# Editing a minibinder against ribulose-phosphate 3-epimerase

The starting design is a 63-residue helical minibinder that rests its second and third helices against ribulose-phosphate 3-epimerase from Bacillota.

Target sequence: MSEILICPSMMCAKFGNLHDEVKELDEAGADVFHMDIMDGQFVPNFAMGIQDYEYIRSVTDKKMDAHLMIMNPGNYIDLFADLGANIIYIHPEADLHPTRTLAKIKDRGILAGIAINPGTSVESVKELLYLADVVMVMSVNPGFAGQKYLPFIDNKIHELVDLKANYQFKLSIDGAISEERIKTLSKVGVDAFILGTSALFGKDASYKELIQKYKSFK

Starting design: SSAFRRIVRRFFRRARRGEASFEETQRFARFVAPNGPDGLSDEERERTSRELSRRLIELMFDQ

Computed backbone of the complex, before any changes:
Amino acid sequence: MSEILICPSMMCAKFGNLHDEVKELDEAGADVFHMDIMDGQFVPNFAMGIQDYEYIRSVTDKKMDAHLMIMNPGNYIDLFADLGANIIYIHPEADLHPTRTLAKIKDRGILAGIAINPGTSVESVKELLYLADVVMVMSVNPGFAGQKYLPFIDNKIHELVDLKANYQFKLSIDGAISEERIKTLSKVGVDAFILGTSALFGKDASYKELIQKYKSFK
Amino acid sequence: SSAFRRIVRRFFRRARRGEASFEETQRFARFVAPNGPDGLSDEERERTSRELSRRLIELMFDQ
């Protein structure tokens, strides 16, 4: 019996107060600090930089990921490994050689993740499930905070949950995740939740109150 | 190499007893990666890689 993981989407933090944001989230029981990296090519945004990554790594000993919304992510695995990433997600839609890239991540002792866009079928990535340590389902189009959850994604979540018994991957979800979605999807079999403004940032309750509540939903 | 295999076996014995942190397990995964100076067979390397991934997953998700 394991708790769900709560992974704050750090692009949603108050950057003018980033030190206190990281400290408060750490003390509140955040499990993995989620770092969105964008290149303006795969998505039309840039999000977080290397300096942001270095700073957050220097403030917390908690796990950090790197969500690489970038073309040709294999070229950047060593960079993010050296920055201290504990999980690296690549988008197979952005990589002509995803099996090579996943192996490179594993060779650095890092959990190898795939993140799949709303329109990408499980069938189209089925062979990668043998290599992925984590599969992250995008419930919004990648690139921007504040979108609405795409309801048809629930079908993909159920499909991946059914497949977990035949593989060793864990399942995470990213995009407009509300409290109600945490409650329902944690019971369905989603293992980790990337939380932004729909559930964690900008709410009237403290990070500690919110995270304690969400972990109780099991 | 029997010495190398002994090192691998000893690590996993420690890991099963809960004596290897996430960070130690990461360092060990890099140590046994392909292209090491003294290698496991391709089959042994694949099994070891899968077991290290499983252990890292446990340390992150099943705590």
């Amino acid at each position: 019996m394991s708790e769900i993981l709560i992974c704050p989407s750090m692009m949603c933090a108050k950057f003018g107060n980033l030190h206190d944001e990281v400290k408060e989230l750490d003390e509140a029981g955040a499990d993995v600090f989620h770092m969105d990296i964008m290149d303006g090519q795969f998505v039309p945004n840039f999000a977080m930089g290397i300096q942001d990554y270095e700073y957050i790594r220097s403030v917390t000993d908690k796990k950090m990921d790197a969500h690489l919304m970038i073309m040709n992510p294999g070229n950047y695995i060593d960079l993010f490994a050296d920055l201290g990433a504990n999980i690296i997600y690549i988008h197979p839609e952005a990589d002509l050689h995803p099996t090579r890239t996943l192996a490179k991540i594993k060779d650095r002792g890092i959990l190898a993740g795939i993140a799949i866009n709303p329109g990408t079928s499980v069938e189209s990535v089925k062979e990668l499930l043998y290599l992925a340590d984590v599969v992250m389902v995008m419930s919004v189009n990648p690139g921007f905070a504040g979108q609405k959850y795409l309801p048809f994604i629930d079908n993909k979540i159920h499909e991946l949950v059914d497949l977990k018994a035949n593989y060793q991957f864990k399942l995470s979800i990213d995009g407009a995740i509300s409290e109600e979605r945490i409650k329902t999807l944690s019971k369905v079999g989603v293992d980790a939740f990337i939380l932004g403004t729909s559930a964690l940032f900008g709410k009237d309750a403290s990070y500690k109150e919110l995270i304690q509540k969400y972990k109780s939903f099991k | 190499s029997s010495a190398f295999r002994r090192i691998v076996r000893r690590f996993f014995r420690r890991a099963r007893r809960g004596e290897a942190s996430f960070e130690e397990t990461q360092r060990f995964a890099r140590f046994v990666a392909p292209n090491g100076p003294d290698g496991l067979s391709d089959e042994e390397r694949e099994r070891t890689s899968r077991e290290l991934s499983r252990r890292l997953i446990e340390l992150m998700f099943d705590q």

In binder helix 2, Phe22 meets target Lys63 and Asn86, while Gln26, Arg30, Ala33 and Pro34 follow target Asp107 to Gly109. In helix 3, Leu56, Ile57, Met60 and Phe61 cover a largely nonpolar patch on the target's strands. Binder Ser53 hydrogen-bonds to target Lys106 and Asp133, and binder Asp62 forms a salt bridge with target Lys170.

All structures and binding outcomes here come from computation, and none has been measured. Each mutant is made from the working design, the best so far, and compared with it.

## Mutant 1

What does Arg50→Asp/Leu56→Ile/Phe61→Leu do to the starting design?

Result: The modelled interaction gets much weaker, and the binder can no longer be placed reliably. Binder Phe61 lay against target Leu5, Val134, Lys170 and Asp191, a site that the smaller leucine may underfill. Reshaping the side chain on target Leu111 or reversing the charge near target Gln168 could also contribute.

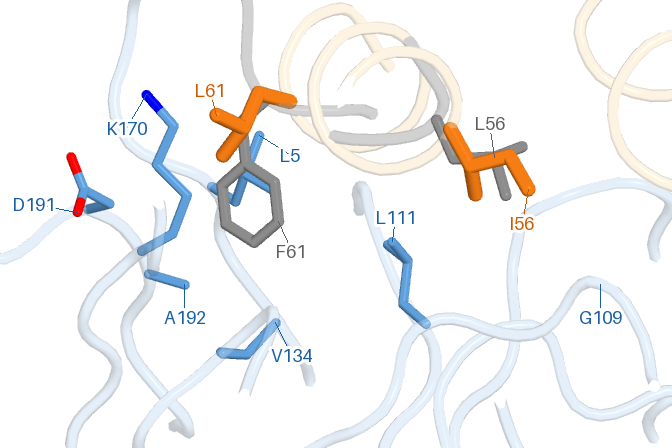
Phe61→Leu and Leu56→Ile are overlaid on the earlier pose, old side chains gray and new ones orange, with target residues including Leu5, Leu111 and Val134 in blue. These views use one predicted model apiece and draw its polar contacts as dashes; the text counts only contacts that most of the models share.

## Mutant 2

How does Ala29→Leu/Pro34→Lys/Phe61→Gln fare?

Result: The predicted effect is strongly negative, with no dependable binding arrangement. Glutamine puts a polar amide where the binder's ring met target Leu5 and Val134, probably a poor match. The other edits add bulk and charge near target Asp107, so the blame cannot be assigned.

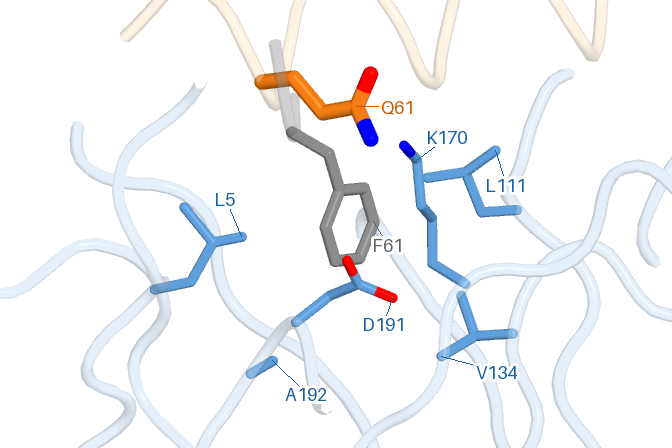
Phe61→Gln is overlaid on the earlier pose among target Leu5, Val134, Lys170 and Asp191.

## Mutant 3

What follows from Ile57→Ser/Met60→Leu/Phe61→His?

Result: These edits are expected to hurt greatly. Binder Ile57 touched target Asp133, Gln168 and Lys170, and binder Met60 covered target Lys63, Ile87 and Leu111. Serine and histidine make this face smaller and more polar, plausibly burying less nonpolar surface, but the new placement is too uncertain to confirm that.

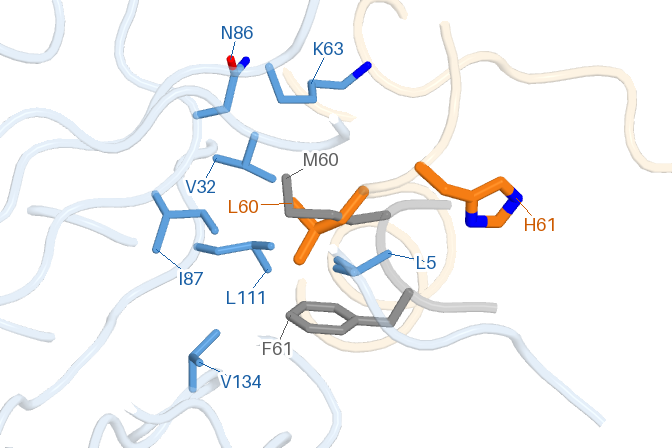
Phe61→His and Met60→Leu appear on the earlier pose beside target Leu5, Ile87 and Val134.

## Mutant 4

What is the effect of Gln26→Phe/Pro34→Arg/Arg54→Ala?

Result: The modelled interface improves, and this becomes the working design. Binder position 26 trades a hydrogen bond to the backbone of target Gly109 for ring contacts with target Asn86 and Ile110. Binder Pro34 touched target Asp107, whereas neither Arg34 nor Ala54 holds a steady contact.

Other binder residues adjust: Ala29 settles against target Gly109, Ala33 shifts from target Asp107 to Arg108, Ile57 reaches target Leu111, and Ser53 loses its bond to target Lys106. The new packing may explain the gain, as may removing a proline from a helix. No edit is isolated.

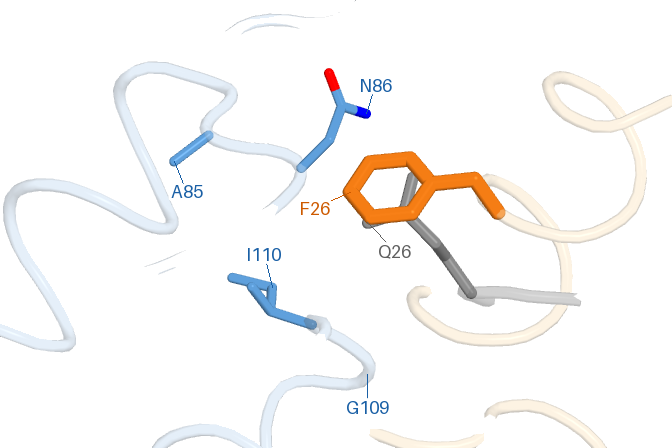
Gln26→Phe is shown with target Ala85, Asn86, Gly109 and Ile110.

## Mutant 5

How does Phe22→Tyr/Phe26→Lys/Met60→Leu compare with the new working design?

Result: The predicted effect is roughly neutral, so the edits are not kept. Binder Tyr22 retains target Lys63 and binder Lys26 lies against target Gly109, but both leave target Asn86. Binder Leu60 keeps target Leu5 and Ile87 while exchanging Lys63 for Val32, suggesting that another nonpolar side chain can serve here.

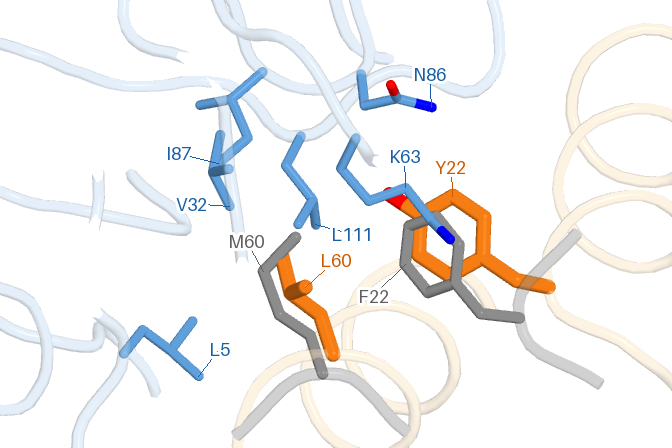
Met60→Leu and Phe22→Tyr are shown with target Leu5, Val32, Lys63 and Ile87.

## Mutant 6

What happens with Leu56→Thr/Ile57→Asn/Gln63→His?

Result: The combination is computed to be highly unfavorable, leaving the binder's position unresolved. Binder Leu56 and Ile57 both covered target Leu111, and polar replacements probably suit that leucine poorly. The binder's terminal Gln63 only grazed target Ser2 and Glu3, making it a less likely cause.

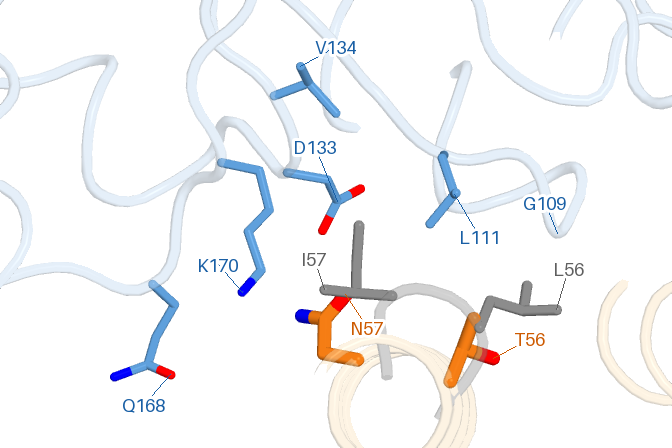
Ile57→Asn and Leu56→Thr are overlaid on the earlier pose near target Leu111, Asp133 and Lys170.

## Mutant 7

What does Phe22→Tyr/Phe26→Lys/Arg50→Gln do?

Result: The modelled interaction is essentially unchanged, and the working design stays. Binder Tyr22 and Lys26 again meet target Lys63 and Gly109. Binder Gln50 hydrogen-bonds to the backbone of target Tyr130, where the arginine had no steady partner, while binder Met60 loses target Leu5. These gains and losses may cancel.

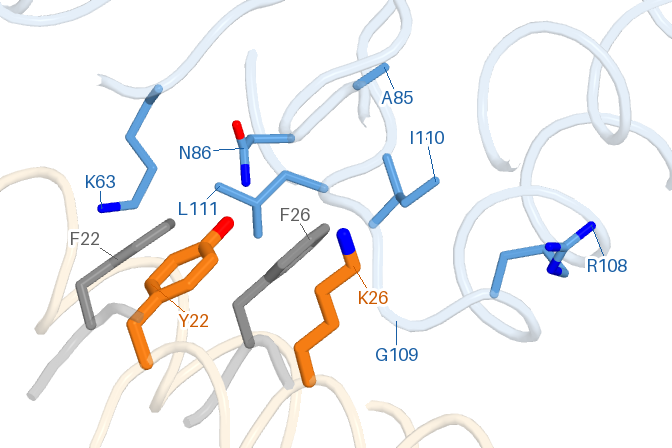
Phe26→Lys and Phe22→Tyr appear beside target Lys63, Asn86 and Gly109.

## Mutant 8

How does the design respond to Arg30→Tyr/Ser53→Met/Phe61→Tyr?

Result: The modelled interface deteriorates sharply, and no trustworthy placement emerges. Binder Arg30 hydrogen-bonded to the backbone of target Ala81 and Arg108, which tyrosine is unlikely to reproduce. Binder Met53 adds nonpolar bulk near target Asp133, and binder Tyr61 brings a hydroxyl to a partly nonpolar site. Any of these could be costly.

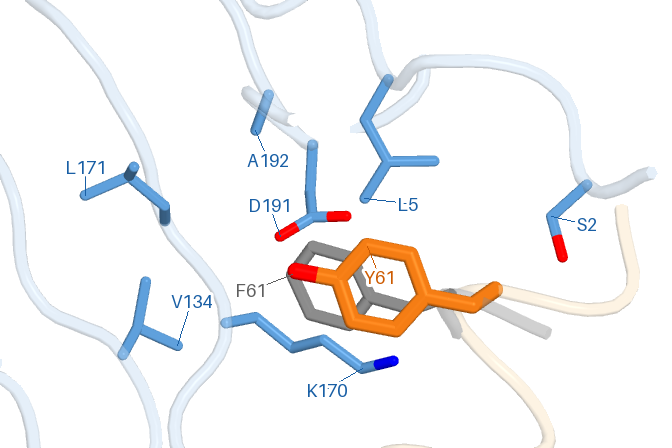
Phe61→Tyr is drawn on the earlier pose with target Leu5, Val134, Lys170 and Asp191.

## Mutant 9

What comes of Phe22→Asn/Arg30→Val/Phe61→Tyr?

Result: This set is expected to hurt severely. The binder gives up the ring that met target Lys63 and Asn86, along with the hydrogen-bonding side chain at position 30, and again carries Tyr61. With the complex now uncertain, these remain only possible causes.

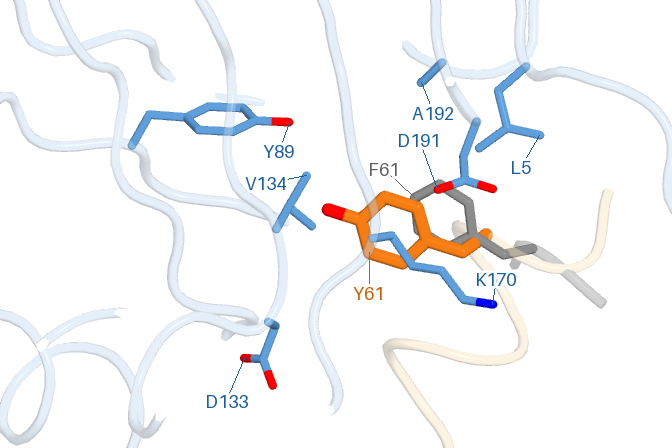
Phe61→Tyr is overlaid on the earlier pose near target Leu5, Tyr89, Val134 and Asp191.

## Mutant 10

How does Glu23→Asp/Ala33→Glu/Phe61→Val turn out?

Result: The modelled interaction gets far weaker, with no reliable fit to inspect. Valine is probably too short to span target Leu5, Val134, Lys170 and Asp191 as the ring did. Binder Glu33 could in principle pair with target Arg108, but may crowd the spot alanine occupied. Binder Glu23 had only brushed target Asp61.

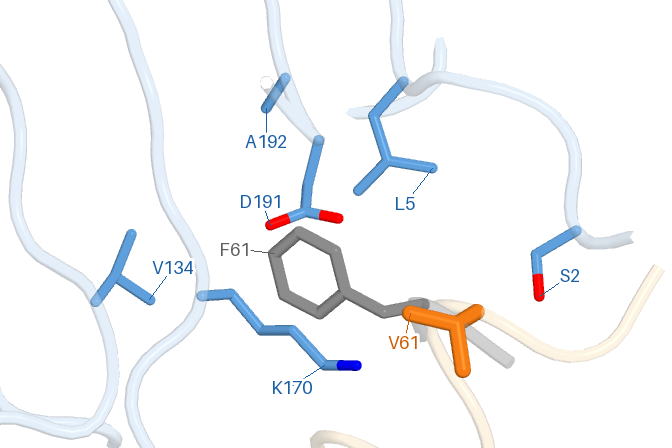
Phe61→Val appears on the earlier pose among target Leu5, Val134 and Lys170.

## Mutant 11

What is predicted for Arg30→Val/Ser49→Arg/Asp62→Leu?

Result: The predicted effect is negative and large. Binder Val30 loses the arginine's hydrogen bonds and only skims target Arg108 and Gly109. Binder Arg49 reaches target Lys106, bringing like charges together. Binder Leu62 cannot form the salt bridge to target Lys170, and neighboring Phe61 loses target Val134. Lost polar bonds and added repulsion are a plausible joint explanation.

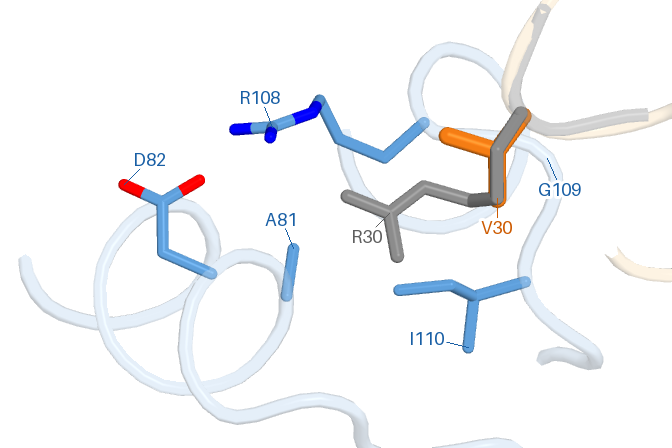
Arg30→Val is shown with target Ala81, Arg108 and Gly109.

## Mutant 12

Where does Ser53→Arg/Ile57→Val/Phe61→Leu lead?

Result: The edits are computed to be unfavorable. Binder Arg53 gains a salt bridge with target Asp133, though close to the positive target Lys106. The smaller Val57 loses target Asp133, Leu61 loses target Val134 and Asp191, and the bridge from binder Asp62 to target Lys170 disappears. The new charge pair apparently cannot repay those losses.

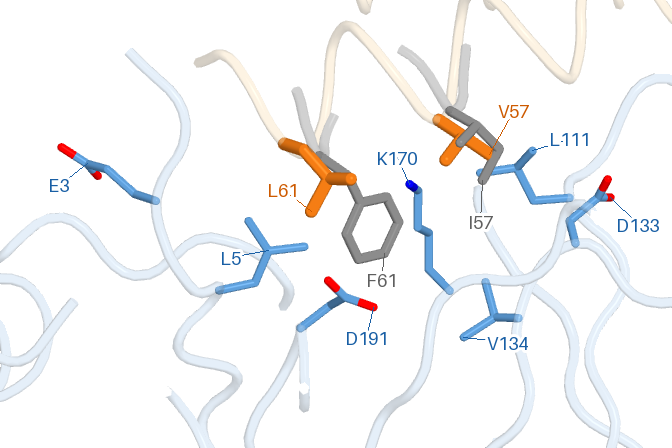
Phe61→Leu and Ile57→Val are shown with target Leu5, Leu111, Asp133, Val134 and Lys170.

## Mutant 13

What does Glu23→His/Phe61→Tyr/Asp62→Tyr bring?

Result: The modelled interface deteriorates greatly. Binder His23 and Tyr62 form hydrogen bonds to the backbone of target Asp61 and to target Lys170, respectively, and binder Tyr61 bonds backbone to backbone with target Glu3. However, the ring at 61 leaves target Val134 and the salt bridge at 62 is gone. New hydrogen bonds must compete with water and may be worth less than what was lost.

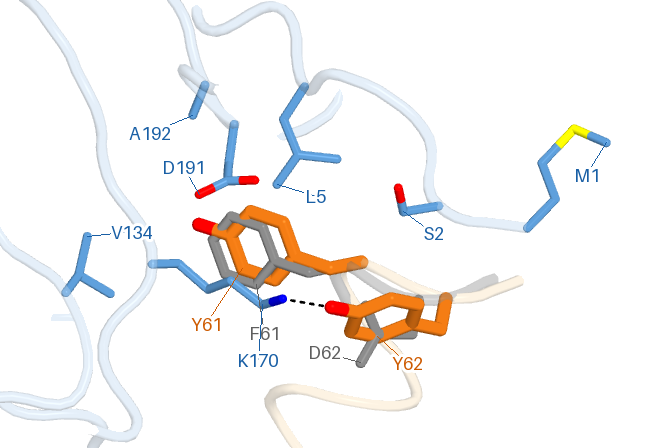
Phe61→Tyr and Asp62→Tyr appear with target Met1, Leu5, Val134 and Lys170.

## Mutant 14

How does Ala29→Trp/Met60→Asn/Phe61→Met perform?

Result: The modelled interaction becomes much weaker, and the binder finds no well-defined position. Tryptophan may not fit where binder Ala29 sat against target Gly109. Binder Asn60 offers a polar group to target Leu5 and Ile87, while Met61 replaces a flat ring with a flexible chain.

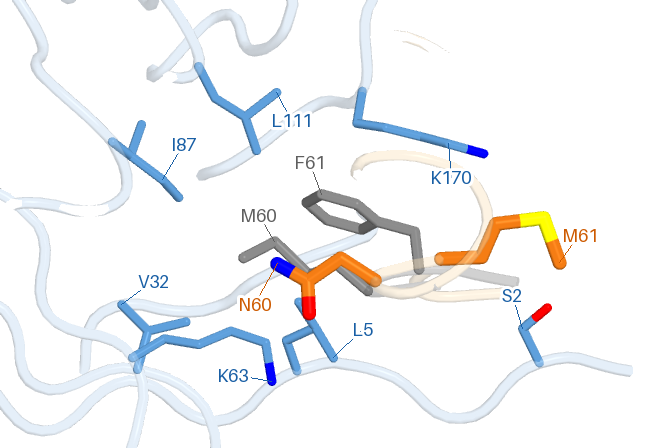
Phe61→Met and Met60→Asn are overlaid on the earlier pose near target Leu5, Lys63 and Ile87.

## Mutant 15

What is the outcome of Glu23→Ala/Ala33→Leu/Ser49→Ala?

Result: The set is computed to be very unfavorable, and its placement is unreliable. Binder Glu23 and Ser49 made only marginal contact, while Ala33 rested on target Arg108. Leucine may crowd that spot, as glutamate may have in mutant 10, but the contacts do not clearly explain so large a loss.

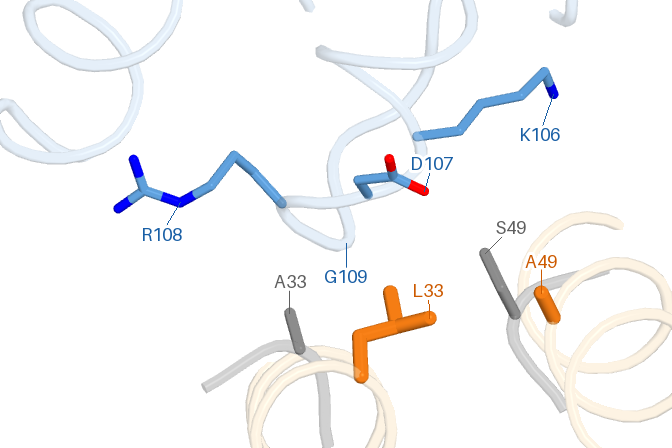
Ala33→Leu and Ser49→Ala are drawn on the earlier pose beside target Lys106, Asp107 and Arg108.

## Mutant 16

What happens with Phe22→Tyr/Phe26→Lys/Ala33→Gly?

Result: The modelled interaction gets stronger, and all three edits enter the working design. Binder Tyr22 keeps target Lys63, and binder Lys26 lies along target Gly109 while hydrogen-bonding to the backbone of target Ala85. Binder Gly33 only grazes target Asp107, and binder Arg30 now rests on target Arg108. Binder Arg50 gains hydrogen bonds to target Tyr130 and Gln168.

The first two edits also appeared in the neutral mutants 5 and 7, which suggests that glycine lets the binder settle differently. Those mutants each carried another edit, however, and glycine is not tested alone.

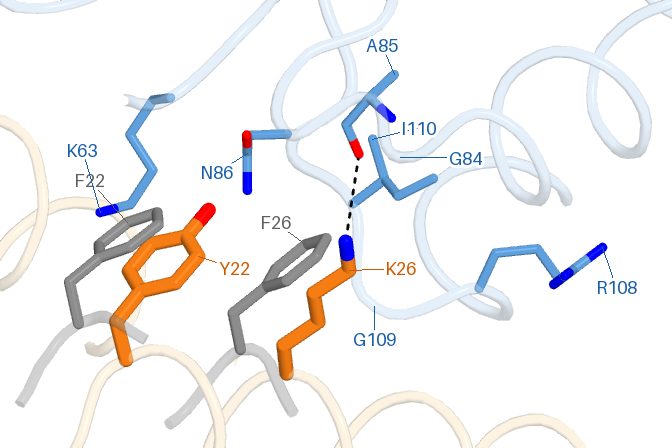
Phe26→Lys and Phe22→Tyr are shown with target Lys63, Ala85, Asn86 and Gly109.

## Mutant 17

How does Ile7→Glu/Tyr22→Phe/Arg27→Ala compare?

Result: These edits are expected to hurt and are not kept. Binder Phe22 regains target Asn86, while binder Ile57 exchanges target Leu111 for Gln168. Binder positions 7 and 27 have no steady target contact before or after. The contacts explain little, and an effect on the binder's own fold is possible.

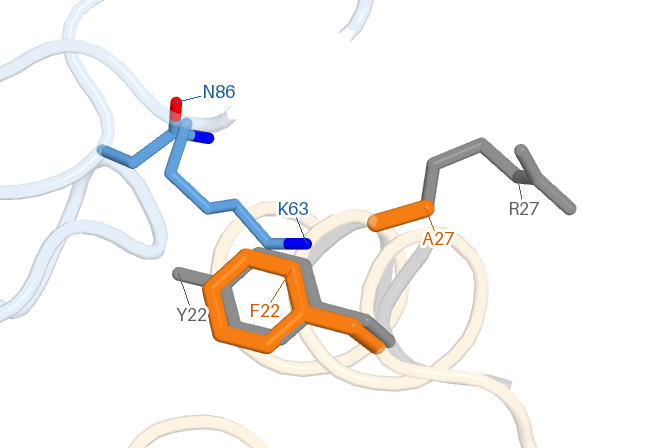
Tyr22→Phe and Arg27→Ala appear with target Lys63 and Asn86.

## The final design and what this target wants

Mutant 16 is the best design overall, with a predicted interaction far stronger than the start's and a confidently modelled interface. Relative to the start, it carries Phe22→Tyr/Gln26→Lys/Ala33→Gly/Pro34→Arg/Arg54→Ala.

Final sequence: SSAFRRIVRRFFRRARRGEASYEETKRFARFVGRNGPDGLSDEERERTSRELSARLIELMFDQ

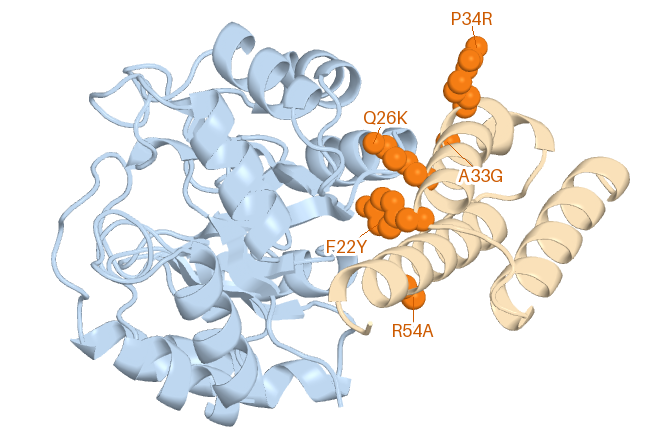
The final complex shows the target in pale blue and the binder in pale orange, with side chains that differ from the start as orange spheres.

On binder helix 3, the predictions favor a nonpolar core: Leu56 and Ile57 over target Leu111, methionine or perhaps leucine at 60 against target Ile87, and Phe61 against target Leu5 and Val134. Around it they favor polar partners, with binder Arg50 bonding to target Tyr130 and Gln168, Ser53 to target Lys106 and Asp133, and Asp62 to target Lys170.

On binder helix 2, they favor an aromatic residue at 22 against target Lys63, lysine at 26 reaching the target backbone, arginine at 30, and a very small residue at 33.

The predictions disfavor replacing binder Phe61, making its nonpolar neighbors polar, removing the charge at 62, and adding bulk at 29 or 33. Every such edit came with others, so each preference is an inference from combinations.